Side-chain swaps in a nanobody designed against a glutaredoxin domain-containing protein

The starting design was a nanobody (VHH) of 119 residues that rested its CDR3 loop against the target, a glutaredoxin domain-containing protein from Gammaproteobacteria. The structures and binding effects reported here, however plausible, were computed rather than measured.

Target sequence: MPLKALALLLFSLVIADYFHLLEPRLTPNNKSVILYSTSWCRYCEQARDFFTRQNIHFIEKDIERDPIARQEYEQYHGQGVPLIVINDTLMQGFQARRFQQLYEK

Starting nanobody: EVQLLESGGGLVQPGGSLRLSCAASGRTDSIVVMAWFRQAPGKERELVSEITRGGITNYADSVKGRFTISRDNSKNTLYLQMNSLKPEDTAVYYCNAYAELDFYSRIYWGQGTLVTVSS

Folding the sequences together gives this model.
């Protein structure tokens, strides 16, 4: 990998860290959060990092390593990863604003 | 959806060359990375080479200097030029595409093409 490409990747990571320091804090609640994920999924990593920063408890189910998780995912008609379940509401993919809307509803 | 179709595998003697092709069809504009993986008998599938939409390439150490990945954006086709082939390169080679859609990711695999390097 050329040095310029590596430098751009590192710069992008720094910008993401800065952005997260300014994000609003979500109001804590008792909602169940399930994350259907894979190890290679970039948006799954973003979801994990967000949940950790916000101290949101979640259950992660890897659909490639856990056949039961895969079956649940297929029953929900998953279209990719992540698939997030907040109580009974499905969220395809991860976007912090959309998650906040569903989580704080 | 994205469909991937490999071709170009076959039987070749050590030191020989082969060129693998992978034709991509469907929603190819969502593809961010294309790659070649291989799986030898009794071994796990391993990354051989990858190329980003912008043309940045990466190679496994075992193939550096011998293999060249490239892509023809006008034909939505991924290539792997394989030179100086060794018996250790014998494997089923798989085309792979990583797609990013709005807020989620998908991965696609071809069915594989067999490369046999044998004296």
């Amino acid at each position: 990998m050329p040095l310029k490409a590596l430098a751009l990747l590192l710069f992008s990571l720094v910008i993401a860290d800065y952005f997260h320091l300014l994000e609003p804090r979500l109001t804590p609640n008792n909602k169940s959060v399930i994350l259907y994920s894979t190890s290679w999924c970039r948006y799954c990593e973003q979801a994990r990092d967000f949940f950790t920063r916000q101290n949101i408890h979640f259950i992660e189910k890897d659909i490639e390593r856990d056949p039961i998780a895969r079956q649940e995912y297929e029953q929900y008609h998953g279209q990719g990863v992540p698939l997030i379940v907040i109580n009974d509401t499905l969220m395809q993919g991860f976007q912090a604003r959309r998650f906040q809307q569903l989580y704080e509803k | 959806e994205v469909q991937l179709l490999e071709s170009g595998g076959g039987l070749v003697q050590p030191g020989g060359s082969l060129r693998l092709s992978c034709a991509a069809s469907g929603r190819t504009d969502s593809i961010v990375v294309m790659a070649w993986f291989r799986q030898a008998p009794g071994k796990e599938r391993e990354l051989v080479s990858e190329i980003t939409r912008g043309g940045i390439t990466n190679y496994a150490d075992s193939v550096k200097g011998r293999f060249t990945i490239s892509r023809d954006n006008s034909k939505n086709t991924l290539y792997l030029q394989m030179n100086s082939l060794k018996p250790e390169d014998t494997a089923v080679y798989y085309c792979n595409a990583y797609a990013e859609l709005d807020f989620y990711s998908r991965i696609y695999w071809g069915q594989g093409t067999l490369v046999t390097v044998s004296s």

Residues are numbered sequentially along each chain, not by an antibody scheme. The binder's Phe103 and Ser105 formed backbone-to-backbone hydrogen bonds with target Phe94 and Val81, respectively. Binder Tyr98 and Ile107 lay against target Trp40, while binder Glu100 formed a salt bridge with target Arg42 and leaned on Tyr43 in the same helix. Binder Phe103 also touched target Gln95, binder Tyr104 met target Gln79 and Gln92, and binder Arg106 rested on target Gln79.

(1) Against the starting design, Ile107→Phe in CDR3 was predicted to give a poorer binder. Isoleucine had packed against target Trp40, whereas the mutant could not be placed reliably. Phenylalanine is also hydrophobic, so its larger, rigid ring may have been the difficulty. The starting design remained the current lead.

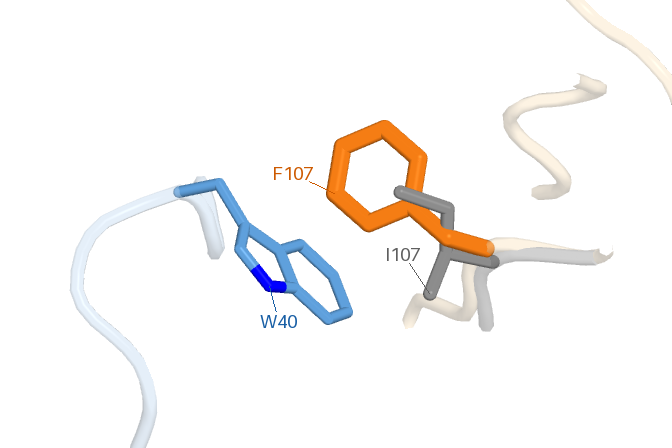
Ile107→Phe overlaid on the earlier pose near target Trp40, with the old side chain gray, the new one orange and the target blue. Only one of the repeated predictions is pictured each time, with dashes for its possible hydrogen bonds; the description keeps to bonds found in a majority of the models.

(2) Together, Ile56→Val in CDR2 and Tyr104→Leu in CDR3 greatly helped predicted binding. Neither residue at position 56 kept a lasting contact with the target. Tyrosine at 104 had lain against target Gln79 and Gln92, while leucine settled against Gly80, Val81 and Gly93, a less polar surface suited to an aliphatic side chain. Binder Ser105 gained contact with target Trp40, and binder Arg106 left target Gln79. The contacts pointed to leucine, although neither swap was tested alone. Both were carried forward.

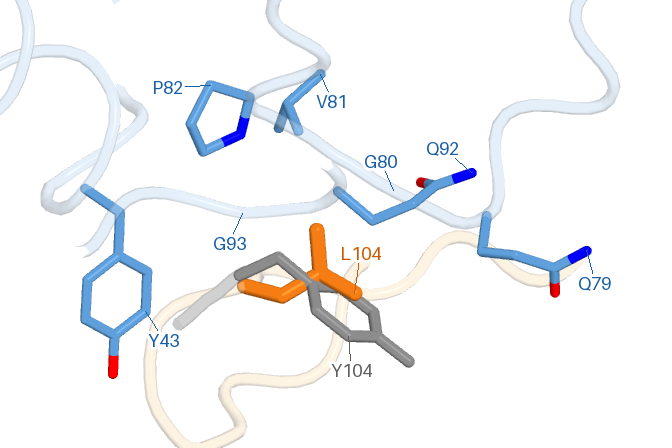
Tyr104→Leu among target Gln79, Gly80, Val81, Gln92 and Gly93.

(3) Carrying Asn58→Asp in CDR2 and Ser105→Lys in CDR3, the mutant was expected to bind far less readily than the current lead. Asparagine had only grazed target Arg65, while serine had touched target Trp40 and bonded to the Val81 backbone. No dependable pose emerged. A long, charged lysine may have fitted badly where the backbones met, but its effect could not be separated from that of aspartate. Neither swap was kept.

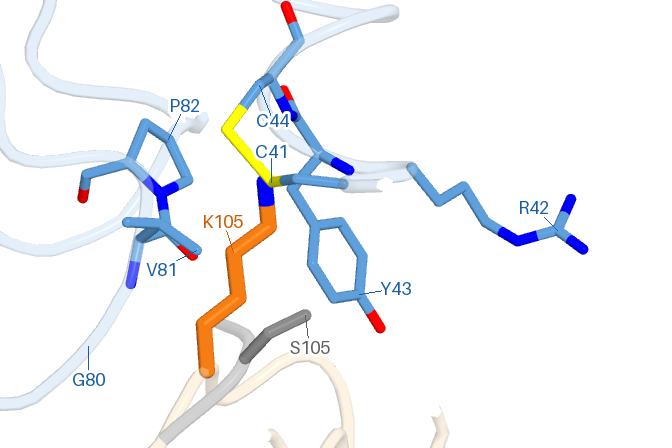
Ser105→Lys overlaid on the earlier pose, near target Cys41, Arg42, Tyr43 and Val81.

(4) For Glu100→Tyr in CDR3, the computed verdict was strongly destabilizing for binding. Glutamate had paired with target Arg42 and rested on Tyr43, and the mutant's placement was uncertain. A neutral ring cannot form that salt bridge, which probably contributed to the loss.

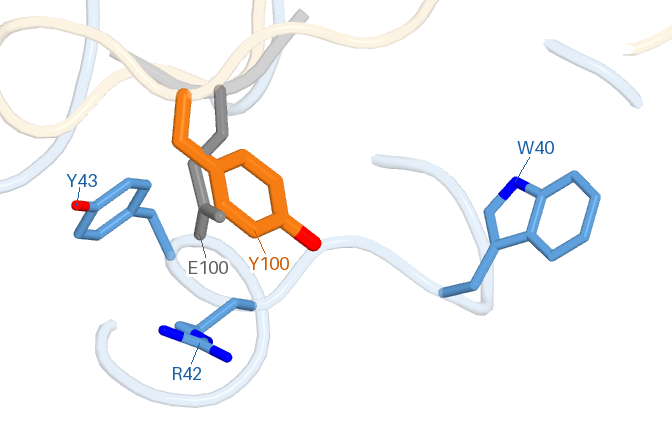
Glu100→Tyr beside target Trp40, Arg42 and Tyr43.

(5) Against the current lead, Glu100→Leu was predicted to leave a much poorer binder. Again the complex could not be modelled with confidence. Neither an aromatic nor an aliphatic side chain had replaced glutamate successfully, suggesting that the charge facing target Arg42 mattered more than hydrophobic contact with Tyr43. Glutamate was retained.

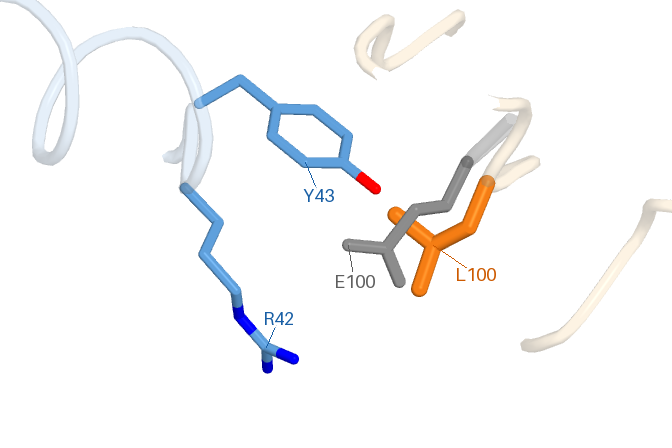
Glu100→Leu beside target Arg42 and Tyr43.

(6) The CDR3 pair Phe103→Trp and Ser105→Leu hindered predicted binding. Tryptophan kept the backbone bond to target Phe94 and added a hydrogen bond to Gln95, but lost the packing against Phe94. Leucine preserved serine's contacts and also pressed against target Cys41 and Val81. Elsewhere, binder Tyr98 bonded to target Glu64, and binder Leu104 reached target Pro82. These mostly added contacts did not explain the decline, and the pair was dropped.

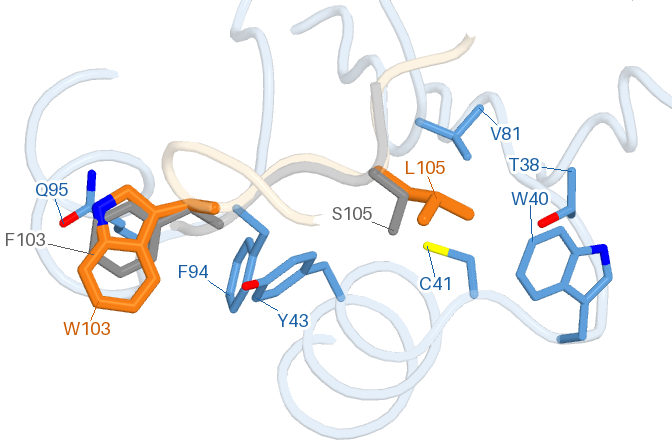
Phe103→Trp and Ser105→Leu with target Trp40, Cys41, Val81, Phe94 and Gln95.

(7) With Ile107→Asp, the nanobody was expected to bind far less readily. In the current lead, isoleucine lay on target Gly80 and shared a backbone hydrogen bond with Gln79; the mutant had no trustworthy pose and was discarded. Burying a carboxylate there would probably be costly. Taken with the phenylalanine result, this suggested a preference for a medium-sized aliphatic residue.

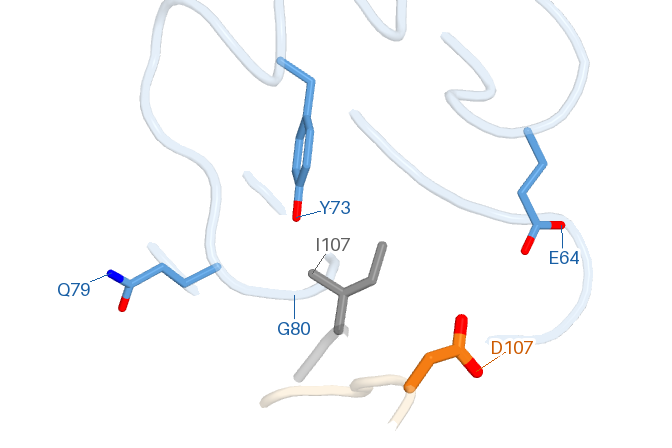
Ile107→Asp near target Glu64, Tyr73, Gln79 and Gly80.

(8) The combination of Leu101→Val and Ser105→Thr, both in CDR3, was computed to destabilize binding. Valine lost the hydrogen bond between leucine's backbone and target Tyr43. Threonine kept the backbone bond to target Val81 but packed against Cys41 and Val81 in place of Trp40. New contacts from binder Glu50 and Thr52 to target Trp40, and from binder Tyr98 to target Glu64, apparently did not compensate. Either swap could have been responsible, and neither was kept.

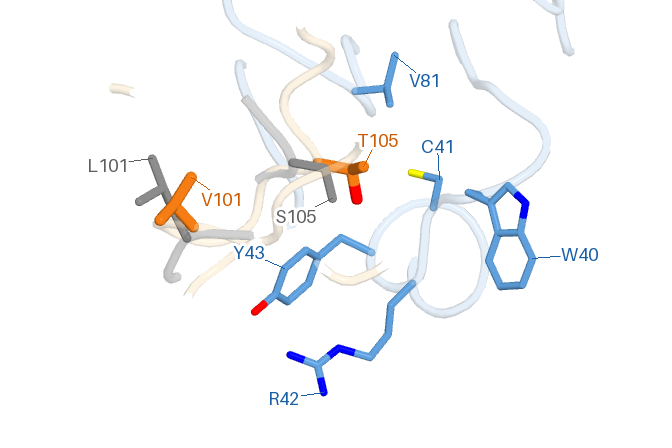
Leu101→Val and Ser105→Thr with target Trp40, Cys41, Tyr43 and Val81.

(9) Relative to the current lead, Tyr98→Ile in CDR3 was predicted to yield a poorer binder. Tyrosine had touched target Trp40 and Val81, whereas isoleucine reached only Trp40. Binder Glu100 gained packing against target Arg42, and binder Arg106 bonded to the backbone of target Gln79. Isoleucine branches at the β-carbon, a shape that may have suited this site poorly. The swap was set aside.

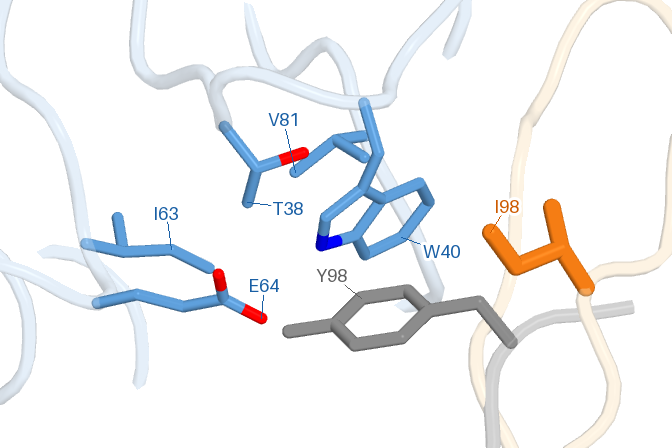
Tyr98→Ile among target Trp40, Ile63, Glu64 and Val81.

(10) Ser105→Asn severely hindered modelled binding. Asparagine kept the backbone bond to target Val81, exchanged contact with Trp40 for Cys41, and hydrogen-bonded to the backbones of Arg42 and Tyr43. Binder Arg106 engaged target Gln79, but binder Glu100 and Leu104 lost their packing against target Tyr43 and Val81, respectively. The larger side chain seemed to make its bonds at its neighbours' expense, and serine stayed.

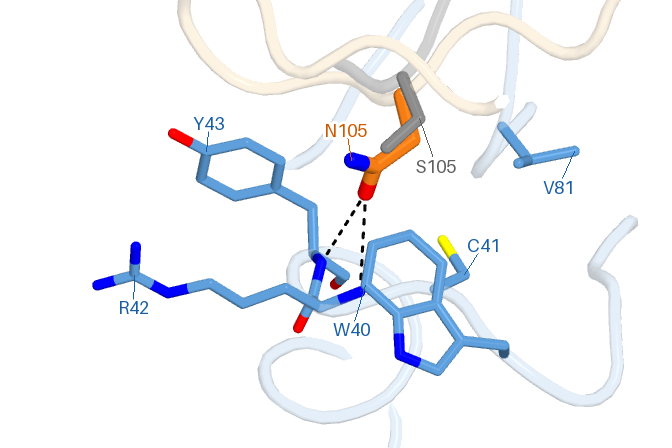
Ser105→Asn with target Trp40, Cys41, Arg42, Tyr43 and Val81.

(11) Bearing Tyr98→Val, the mutant was predicted to bind much less readily. Valine only brushed target Trp40 and lacked tyrosine's contact with Val81, although binder Arg106 again bonded to the backbone of target Gln79. Valine shares isoleucine's branching but offers less surface for packing, which might explain its larger penalty. It was not adopted.

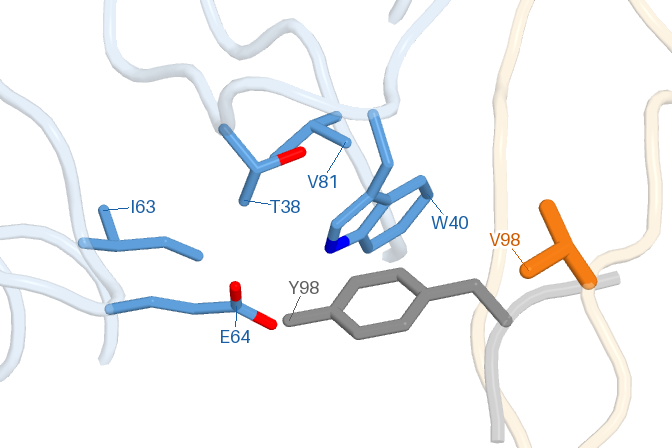
Tyr98→Val among target Trp40, Ile63, Glu64 and Val81.

(12) For Tyr98→Ala, the computed verdict was stabilizing for binding. Alanine retained contact with target Trp40 and gave up Val81, so the contacts alone did not account for the gain. The Val81 contact thus appeared dispensable, and size alone could not order the results at this position. Possibly a methyl group let the indole settle closely where β-branched side chains interfered. This mutant became the current lead.

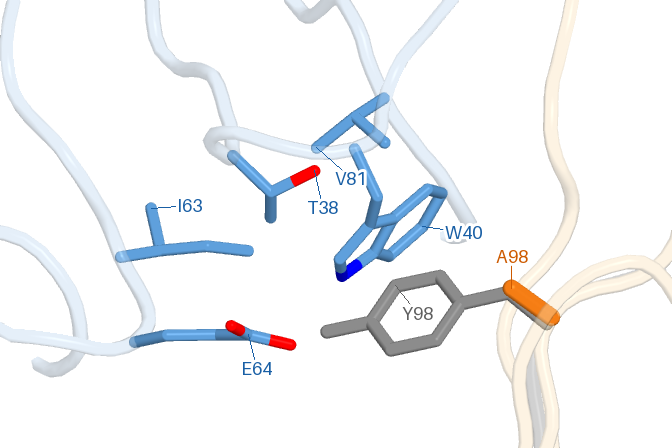
Tyr98→Ala among target Trp40, Ile63, Glu64 and Val81.

(13) Against the current lead, Leu104→Pro was predicted to make a far poorer binder. Leucine had covered target Gly80, Val81 and Gly93, and no reliable arrangement was found with proline. Its ring shortens the side chain's reach and constrains the main chain, perhaps disturbing the flanking backbone bonds to the target. Leucine was retained.

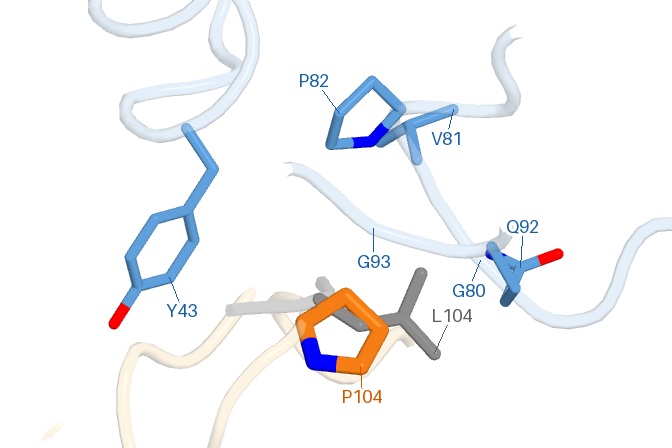
Leu104→Pro near target Gly80, Val81, Pro82 and Gly93.

(14) For this binder, Ser105→Ala helped predicted binding. Like serine, alanine touched target Trp40 and bonded to the Val81 backbone. Binder Leu104 gained contact with target Gln79, while binder Leu101 lost its bond to target Tyr43. Serine's hydroxyl had shown no bond to the target, so removing it may have lowered the cost of burial without adding bulk. The swap was carried forward.

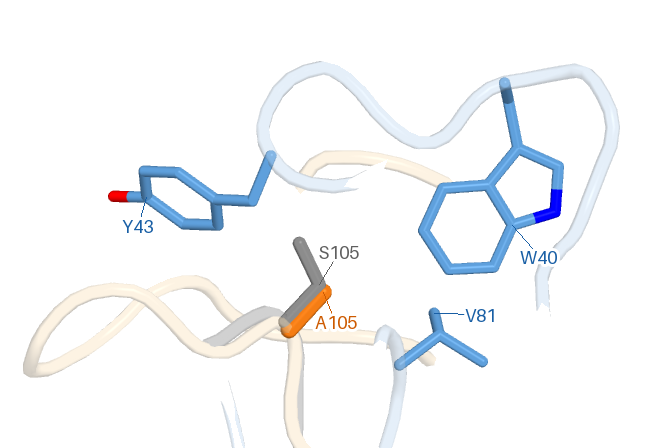
Ser105→Ala beside target Trp40, Tyr43 and Val81.

(15) With Glu100→Lys and Ile107→Leu, the nanobody was expected to bind less readily. Lysine still touched target Tyr43 but lost the salt bridge and packing with Arg42. Leucine kept the backbone bond to target Gln79 while shifting from Gly80 and Val81 to Trp40. Binder Val32 lost contact with target Trp40, as did binder Leu104 with target Val81 and Gly93. Charge reversal was a plausible cause, though the altered packing could also have contributed. Both swaps were dropped.

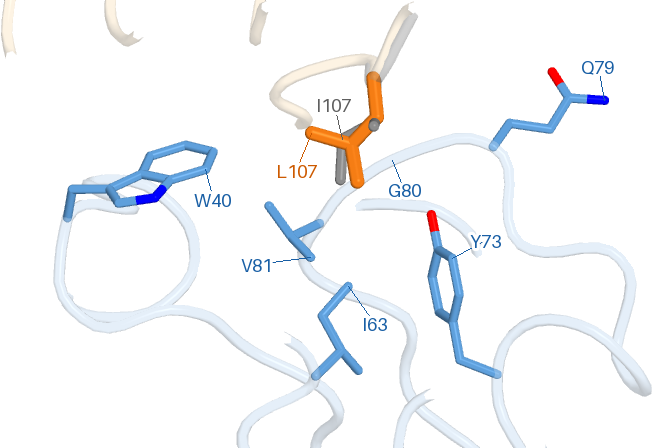
Ile107→Leu among target Trp40, Gln79, Gly80 and Val81.

(16) The pairing of Val32→Ile in CDR1 and Asn58→Thr in CDR2 was computed to be roughly neutral for binding. Isoleucine lay against target Trp40 as valine had, and threonine lost only asparagine's glancing contact with target Arg65. Such modest changes were consistent with the outcome, and the current lead stood.

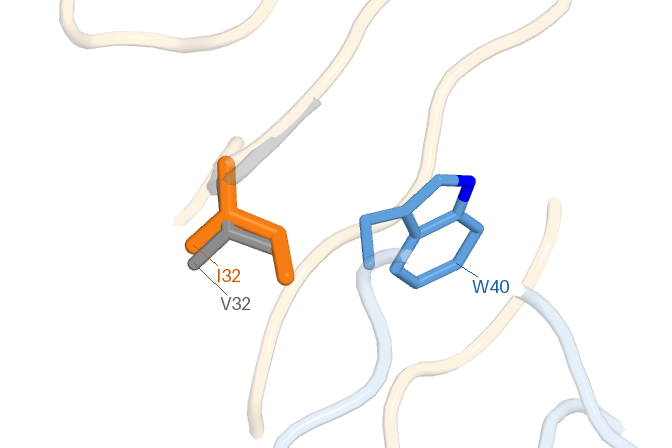
Val32→Ile beside target Trp40.

The best design overall was mutant 14, which combined Ile56→Val, Tyr98→Ala, Tyr104→Leu and Ser105→Ala and was predicted to bind far better than the starting nanobody.

Final sequence: EVQLLESGGGLVQPGGSLRLSCAASGRTDSIVVMAWFRQAPGKERELVSEITRGGVTNYADSVKGRFTISRDNSKNTLYLQMNSLKPEDTAVYYCNAAAELDFLARIYWGQGTLVTVSS

Its confidently modelled interface extended beyond CDR3. Binder Val32 and Val33 flanked target Trp40, to which binder Glu50 hydrogen-bonded despite lying near the like charge of target Glu64. In the binder's framework, Phe37 met target Glu64, Glu44 contacted target Pro67 and Gln71, and the Arg45 backbone bonded to target Arg70.

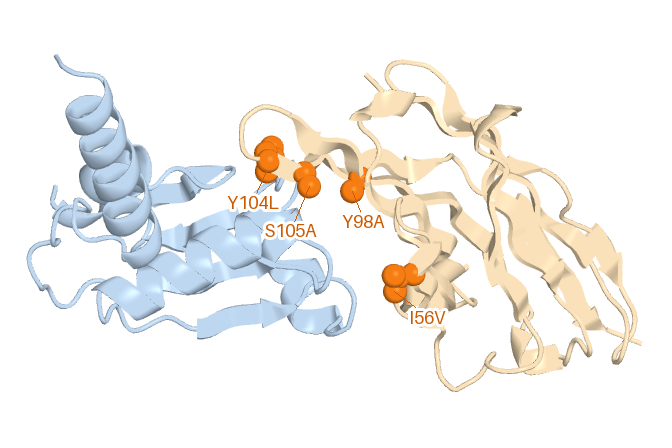
The final complex, with the target pale blue, the binder pale orange and side chains that differ from the start as orange spheres.

Overall, the predictions favored a binder whose CDR3 backbone at positions 103, 105 and 107 paired with target Phe94, Val81 and Gln79, respectively. They favored alanine at binder positions 98 and 105 beside target Trp40, glutamate at 100 opposite target Arg42, and leucine at 104 and isoleucine at 107 over target Gly80 and Val81. They disfavored β-branched residues at 98, loss of the negative charge at 100, proline at 104, and phenylalanine or aspartate at 107. Every mutant with a residue larger than serine at 105 also fared worse, although only asparagine was tested alone. Around target Trp40, a close fit of small side chains appeared to serve predicted binding better than added contacts.